Engineer: The target is a DksA C4-type domain-containing protein: MLKDSIAQADKARLEWMLQQVEDHVARLREERSRLAPDSLEWGWVDEALFEARSLRRNLRTALRMAGSLFECERCGAIHNPEWVAAYGLRCDAECDGRLREVEV

The starting antibody Fv, numbered sequentially along each chain: VH: QVQLVESGGGSVQPGRSLRLSCEASGFTFRLNAMHWVRQPPGKGLEWVSSISVLGDTTAYADSVKGRFTISRDNARNSLYLQMNSLRLEDTAFYYCAKLPANAISGDEGFDYWGQGTLVTVSS VL: QSVLTQPPSASGTPGQRVTISCSGSSSKIAKDPVYWYQQLPGTAPKLLIYRNDKRPSGVPDRFSGSRSGTSASLAISGLRSEDEADYYCAALDSSSPLGRVFGTGTKVTVL

Predicted structure:
């Protein structure tokens, strides 16, 4: 029941999240461009930009796989594309099994 | 109102075959890995076999490997266990089950069990 | 295949606390989450504790799970006559995809 509801909503929700992250990346790039490269603040913004770009990449991957579900090879848990966008093709840390796509 | 209903149990002689069936309703069968668990009368639970949501990955306990085959038909919401070359020690109640995974998806209370079907192997 | 060992029996009087141990090989128990099942007489098992110490909806808080090193434990506080049942621990079997291992079982008797 809950898993089916998540699958139906995933694409539109992922598109909205991707737009928010795109806007955030743009703001961080602009902020970094105003800072001296050897400053502490430049380093902090640069780290934030790296993490934002990583999330953006994961969201783009999940959107290409929209409508898919992912089964853990070890425990059988089903994960949605939002999980994969945030954490990659790995199950919960206490399980750490690999995830494989099972629906498109 | 989840239901798992096993059938196909009975009495057979050693060396014979039986096929167990499990009909599922009340949950999305095709999105759940499924399991067979057995329990000899008066004894403990023993995992027998598991099958992935697509049916392409299967696993078996050493005691049944090569003799038992798990399969599923997602269009019919059905799980099966083909039991060949039956032995006296295969006598047990056989449960069809959905067992909990390690995931943190928020689906608490994730086990579903049938009531079991008795398989008796005797001469 | 791993074995999860439990005491064969445990007993108490109403209101007492009963604990049940579950032990296996140190590498398996130490890494994998432990699950606990209650099996009332004549019924199928039912999940009581998942992922070491969490209770599904509807399970009373007098049931608690814990883990220390290579051993897991189920505690029943405020023991009641309806708690008379068989109890099994379980874990993932790391050698088989989707596989599980069940403990040897503990019969709890309420005196």
């Amino acid at each position: 029941m809950l898993k089916d509801s998540i699958a139906q909503a995933d694409k539109a929700r992922l598109e909205w999240m991707l737009q928010q992250v795109e806007d955030h990346v743009a703001r961080l790039r602009e902020e970094r461009s105003r800072l001296a490269p050897d400053s502490l603040e430049w380093g902090w913004v640069d780290e934030a930009l790296f993490e934002a770009r990583s999330l953006r990449r994961n969201l783009r991957t999940a959107l290409r796989m929209a409508g898919s579900l992912f089964e853990c090879e070890r425990c059988g848990a089903i994960h949605n594309p939002e999980w994969v966008a945030a954490y990659g093709l790995r199950c919960d840390a206490e399980c750490d099994g690999r995830l494989r796509e099972v629906e498109v | 109102q989840v239901q798992l209903v096993e059938s196909g149990g009975g009495s057979v002689q050693p060396g014979r075959s039986l096929r167990l069936s499990c009909e599922a309703s009340g949950f999305t069968f095709r999105l759940n890995a499924m399991h067979w668990v057995r329990q000899p009368p008066g004894k403990g639970l023993e995992w027998v076999s598991s099958i992935s949501v697509l049916g392409d990955t299967t696993a078996y306990a050493d005691s049944v490997k090569g003799r038992f085959t798990i399969s599923r038909d997602n269009a019919r919401n059905s799980l099966y266990l083909q039991m060949n070359s039956l032995r006296l020690e295969d006598t047990a109640f056989y449960y069809c089950a959905k067992l909990p995974a390690n995931a943190i998806s928020g689906d608490e209370g994730f086990d579903y069990w049938g009531q079991g079907t008795l398989v008796t192997v005797s001469s | 295949q791993s074995v999860l060992t439990q005491p064969p029996s445990a007993s108490g009087t109403p209101g007492q606390r009963v604990t049940i141990s579950c032990s296996g090989s140190s590498s398996k128990i130490a890494k994998d989450p432990v699950y606990w099942y209650q099996q009332l007489p004549g019924t199928a098992p039912k999940l009581l504790i998942y992922r070491n110490d969490k209770r599904p909806s509807g399970v009373p808080d007098r049931f608690s799970g814990s883990r220390s090193g290579t051993s897991a434990s189920l505690a029943i506080s405020g023991l009641r006559s309806e708690d008379e049942a068989d109890y099994y621990c379980a874990a993932l079997d790391s050698s088989s995809p989707l596989g599980r291992v069940f403990g040897t079982g503990t019969k709890v008797t309420v005196l």

Analyst: All structures and binding outcomes here are computer predictions, not measurements.

Engineer: Is VL S57->A with VL P97->N bad news for binding?

Analyst: Yes, the prediction worsens. Neither the starting design nor this variant settles into a reliable pose, so contacts can't explain why.

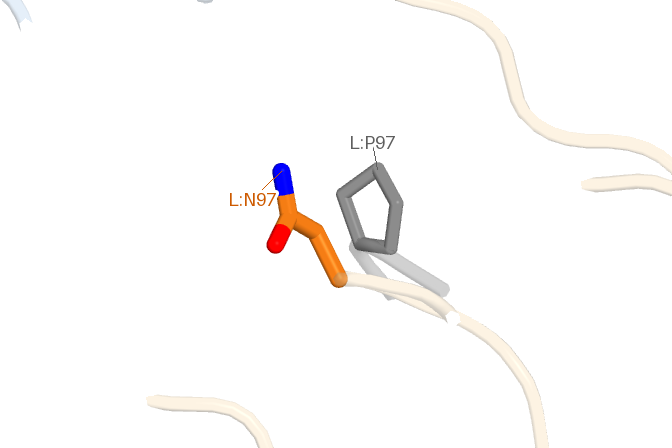
VL P97->N, old side chain gray (overlaid on the new pose) and new orange, with no target residue, otherwise blue, near enough to draw. Dashes in these pictures mark polar contacts in a single prediction; the description keeps to bonds found in a majority of the models.

Engineer: Are VH S105->V, VH D107->E and VL L92->Y harmful or helpful?

Analyst: Harmful, the model suggests. With the pose still uncertain, no CDR3 contact can be blamed. The starting design remains the parent.

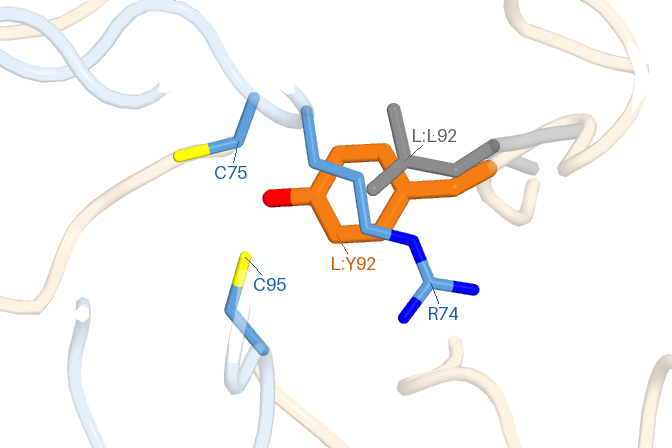
VL L92->Y with target R74, C75 and C95.

Engineer: How is binding affected by VH T28->N and VH L54->Q?

Analyst: Negatively, in the prediction. These put amides into CDR-H1 and CDR-H2, but again there is no dependable pose to interpret.

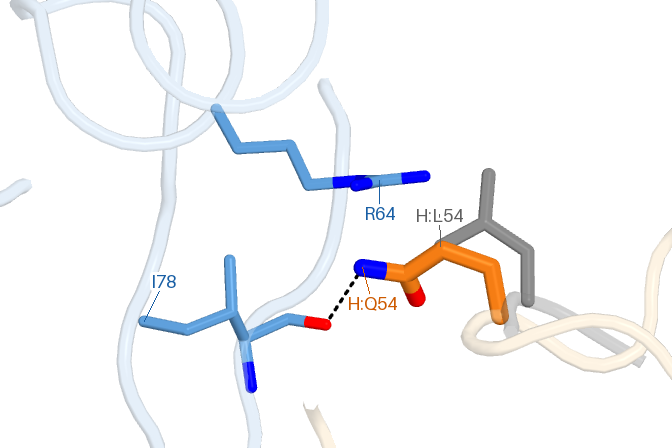
VH L54->Q with target R64 and I78, the old binder overlaid on the new pose.

Engineer: Do VH T28->F, E108->N and F110->K spell bad news?

Analyst: No, predicted binding improves, and a credible pose appears. VH N108 rests against target A77 and hydrogen-bonds to the backbone of target I78, a job suited to an amide. VH F28 and K110 make no lasting contact, though credit can't be divided. This becomes the parent.

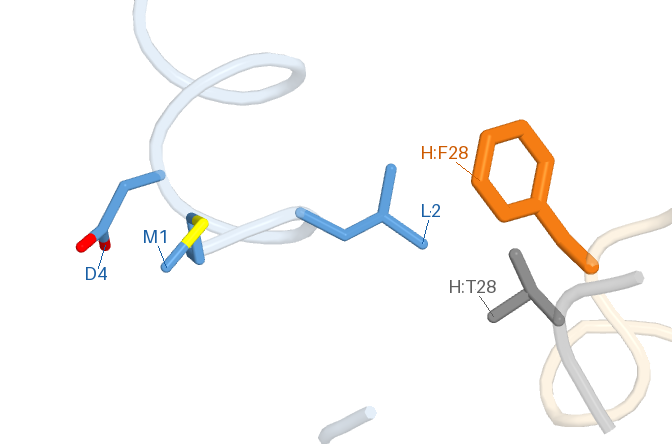
VH T28->F with target M1, L2 and D4.

Engineer: Do VH D107->E and G109->H hurt or help?

Analyst: Neither, as modelled. Both CDR-H3 positions lack a persistent target contact before and after, which may explain the indifference. The parent stays.

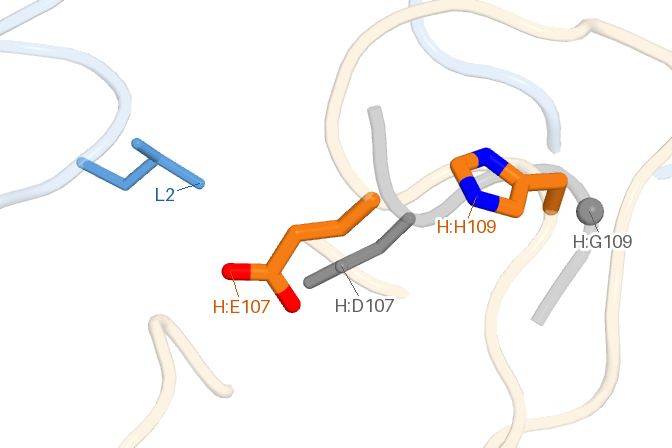
VH D107->E and G109->H with target L2.

Engineer: What do VL D32->R and P97->Q do to binding?

Analyst: They are predicted to weaken it, and the pose becomes unreliable. In the parent, VL D32 forms a salt bridge with target R74, while VL P97 only grazes target E73 and R74. Arginine facing arginine could turn attraction into repulsion.

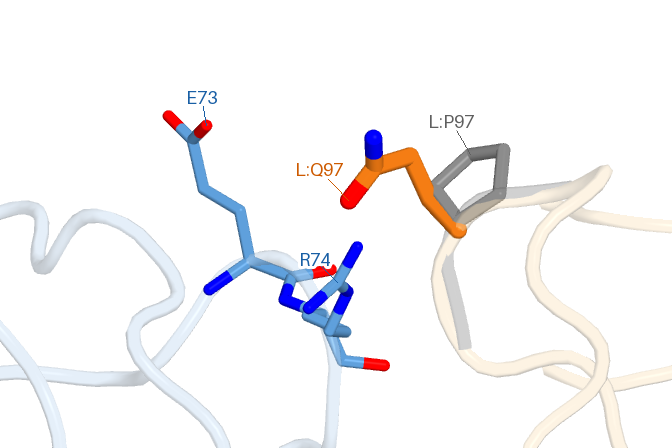
VL P97->Q with target E73 and R74.

Engineer: Is VH D56->S with VL L98->P bad news?

Analyst: Yes, very bad in the prediction, leaving no trustworthy pose. VH D56 had a salt bridge to target R100, and VL L98 a backbone-to-backbone hydrogen bond with target R74. Serine lacks the charge, and proline restricts the backbone and lacks its NH, so either could be responsible.

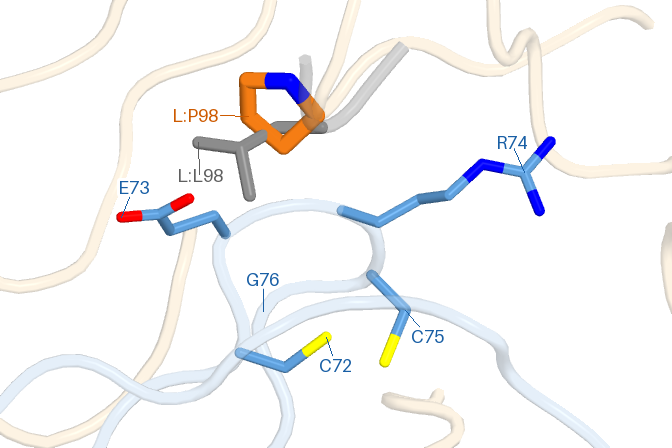
VL L98->P overlaid on the parent's pose, with target C72 through G76.

Engineer: VH R30->L with VL L92->Y: harmful or helpful?

Analyst: Helpful, by the prediction. VH R30 merely brushed target V104, whereas leucine packs against target M17. VL Y92 keeps leucine's contacts with target R74 and C75 and reaches C95 too. The pose shifts: VH F28 now lies against target Q20, V21 and L55, while VH N108 loses its contacts and VH L31 leaves target V104. Greasy packing on the target's helices plausibly outweighs those losses. This is the new parent.

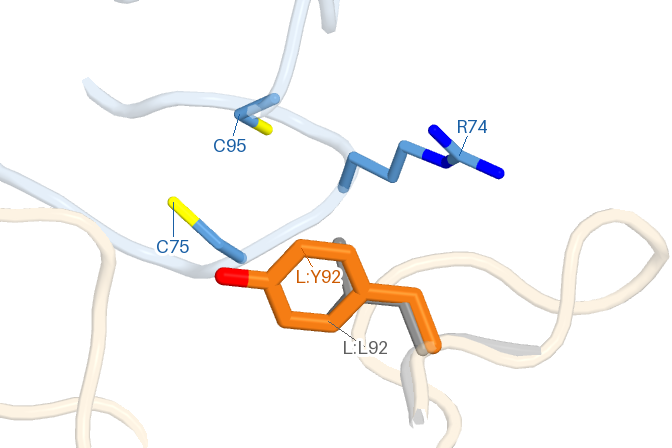
VL L92->Y with target R74, C75 and C95, the old binder overlaid on the new pose.

Engineer: How does binding respond to VH S105->N and VL D32->N?

Analyst: Negatively, the model says. VH 105 trades faint contacts with target S54 and R57 for faint ones with I78 and H79. Neutral VL N32 gives up the salt bridge and hardly reaches target R74. VH F28 gains target H24, but VH I104 loses target W83, VL Y92 loses target C95, and VL R100 loses its hydrogen bond to target C75. The missing charge may loosen that whole patch.

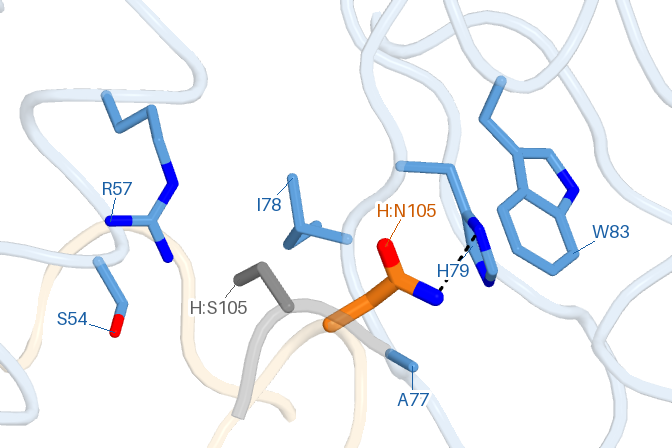
VH S105->N with target S54, R57, A77, I78, H79 and W83.

Engineer: Are VH L54->M and D107->E bad news?

Analyst: No, good news for predicted binding, and both carry forward. VH M54 keeps leucine's packing on target V102 but not E103. VH E107 skims target F50, as aspartate did, and now S54. VH L31 loses target M17, and VH S52 its hydrogen bond to target R100. These contacts don't explain the gain.

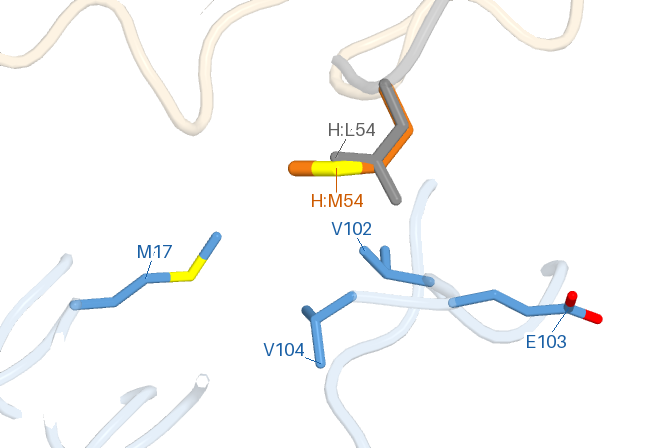
VH L54->M with target M17, V102, E103 and V104.

Engineer: Are VH S105->V, VH G109->H and VL P97->N harmful or helpful?

Analyst: Harmful, as computed, despite new contacts. VH H109 hydrogen-bonds to target E47, VL N97 presses closer to target E73, and VL R51 pairs with target D92. VH 105 just trades a light touch on target S54 for one on F50. However, VH L30 loses target W16 and VH L31 loses target L59, so that hydrophobic packing may matter more. The parent stays.

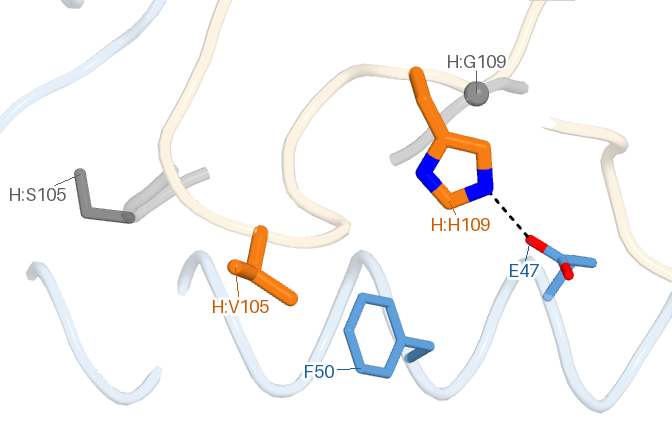
VH S105->V and G109->H with target E47 and F50, the old binder overlaid on the new pose.

Engineer: How is binding affected by VH G26->R and VL K31->R?

Analyst: Positively, in the model. VH G26 only grazed target H24 and L28, while arginine's long, positive side chain reaches target E31 for a salt bridge. VH L30 also gains target Q20. VL 31 stays at the fringe of target E94, so the bridge is the likelier cause, though it isn't tested alone. Both enter the parent.

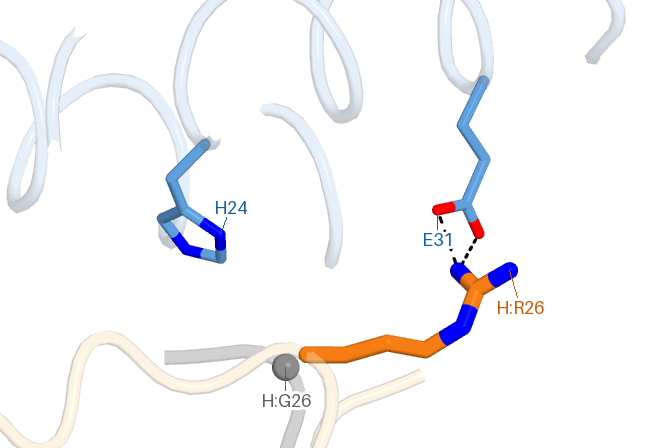
VH G26->R with target H24 and E31.

Engineer: Do VH L31->I, VH I104->T and VL Y92->F mean bad news?

Analyst: Yes, predicted binding falls sharply. VH L31 nestled among target M17, L59, L69 and I78; isoleucine, branching nearer the backbone, meets only M17 and L55. Polar VH T104 abandons target W83 and barely reaches D92. VL F92, lacking the hydroxyl, keeps target C75 but loses R74 and C95. VH L30 also loses target Q20, and VH V53 loses target I78 and V102. Side-chain shape seems important, but no single culprit is isolated.

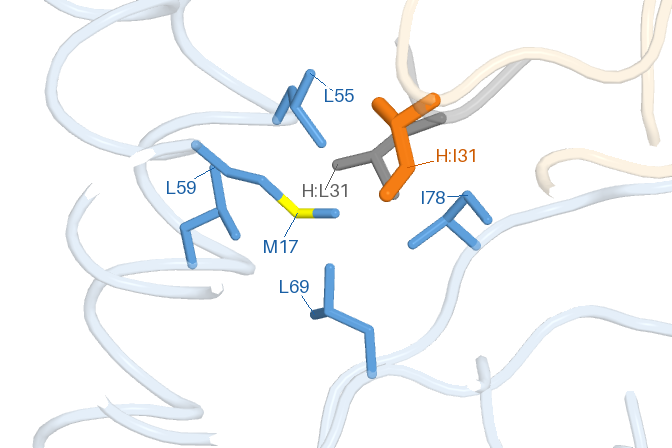
VH L31->I with target M17, L55, L59, L69 and I78.

Engineer: Do VL D32->N and P97->N hurt or help?

Analyst: They hurt, going by the prediction. The salt bridge from VL 32 to target R74 becomes a plain hydrogen bond, and VL N97's closer packing on target E73 doesn't compensate. Every variant removing this aspartate fares worse, suggesting its charge matters, although each carries another replacement.

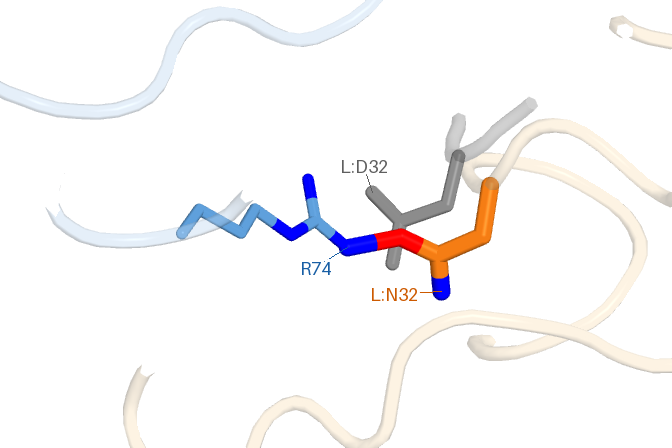
VL D32->N with target R74.

Engineer: What happens to binding with VH F27->I and VL L98->E?

Analyst: It is predicted to suffer badly, and no reliable pose survives. VH F27 hardly touched target H24 but may support its own loop. VL L98 made backbone hydrogen bonds with target E73 and R74. Glutamate could still make those, so perhaps leucine helps position the loop, or the new charge repels target E73.

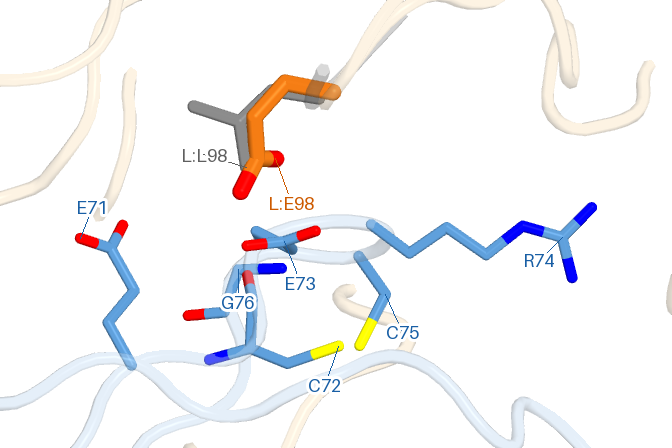
VL L98->E overlaid on the parent's pose, with target E71 through G76.

Engineer: Which design is best overall, and what does this target want?

Analyst: The current parent, with a confident interface and far better predicted binding than the start: VH: QVQLVESGGGSVQPGRSLRLSCEASRFFFLLNAMHWVRQPPGKGLEWVSSISVMGDTTAYADSVKGRFTISRDNARNSLYLQMNSLRLEDTAFYYCAKLPANAISGENGKDYWGQGTLVTVSS VL: QSVLTQPPSASGTPGQRVTISCSGSSSKIARDPVYWYQQLPGTAPKLLIYRNDKRPSGVPDRFSGSRSGTSASLAISGLRSEDEADYYCAAYDSSSPLGRVFGTGTKVTVL

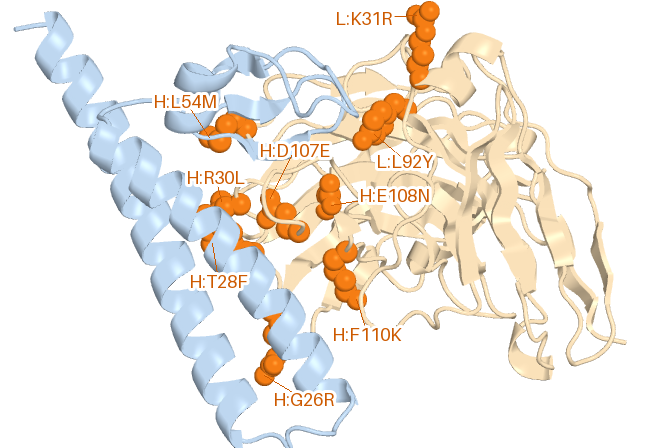
The final complex, target pale blue and binder pale orange, with side chains changed from the start as orange spheres.

Analyst: It carries VH R26, F28, L30, M54, E107, N108 and K110, plus VL R31 and Y92.

The predictions favor well-fitted hydrophobic side chains: VH F28, L30 and L31 against the target's helical W16, M17, V21, L55 and L59, VH V53 and M54 against target V102, and VH I104 on target W83. Around the target's cysteines, they favor tyrosine at VL 92 and backbone pairing from VL L98 to target E73 and R74.

They also favor complementary charges: acidic VL D32 and VH D56 for target R74 and R100, and basic VH R26, VH K110 and VL R51 for target E31, E47 and E94.

Since replacements came in groups, the warnings are inferences: avoid removing those acidic charges, putting proline or glutamate at VL 98, or trading snug packing at VH 31, VH 104 and VL 92 for similar-looking residues.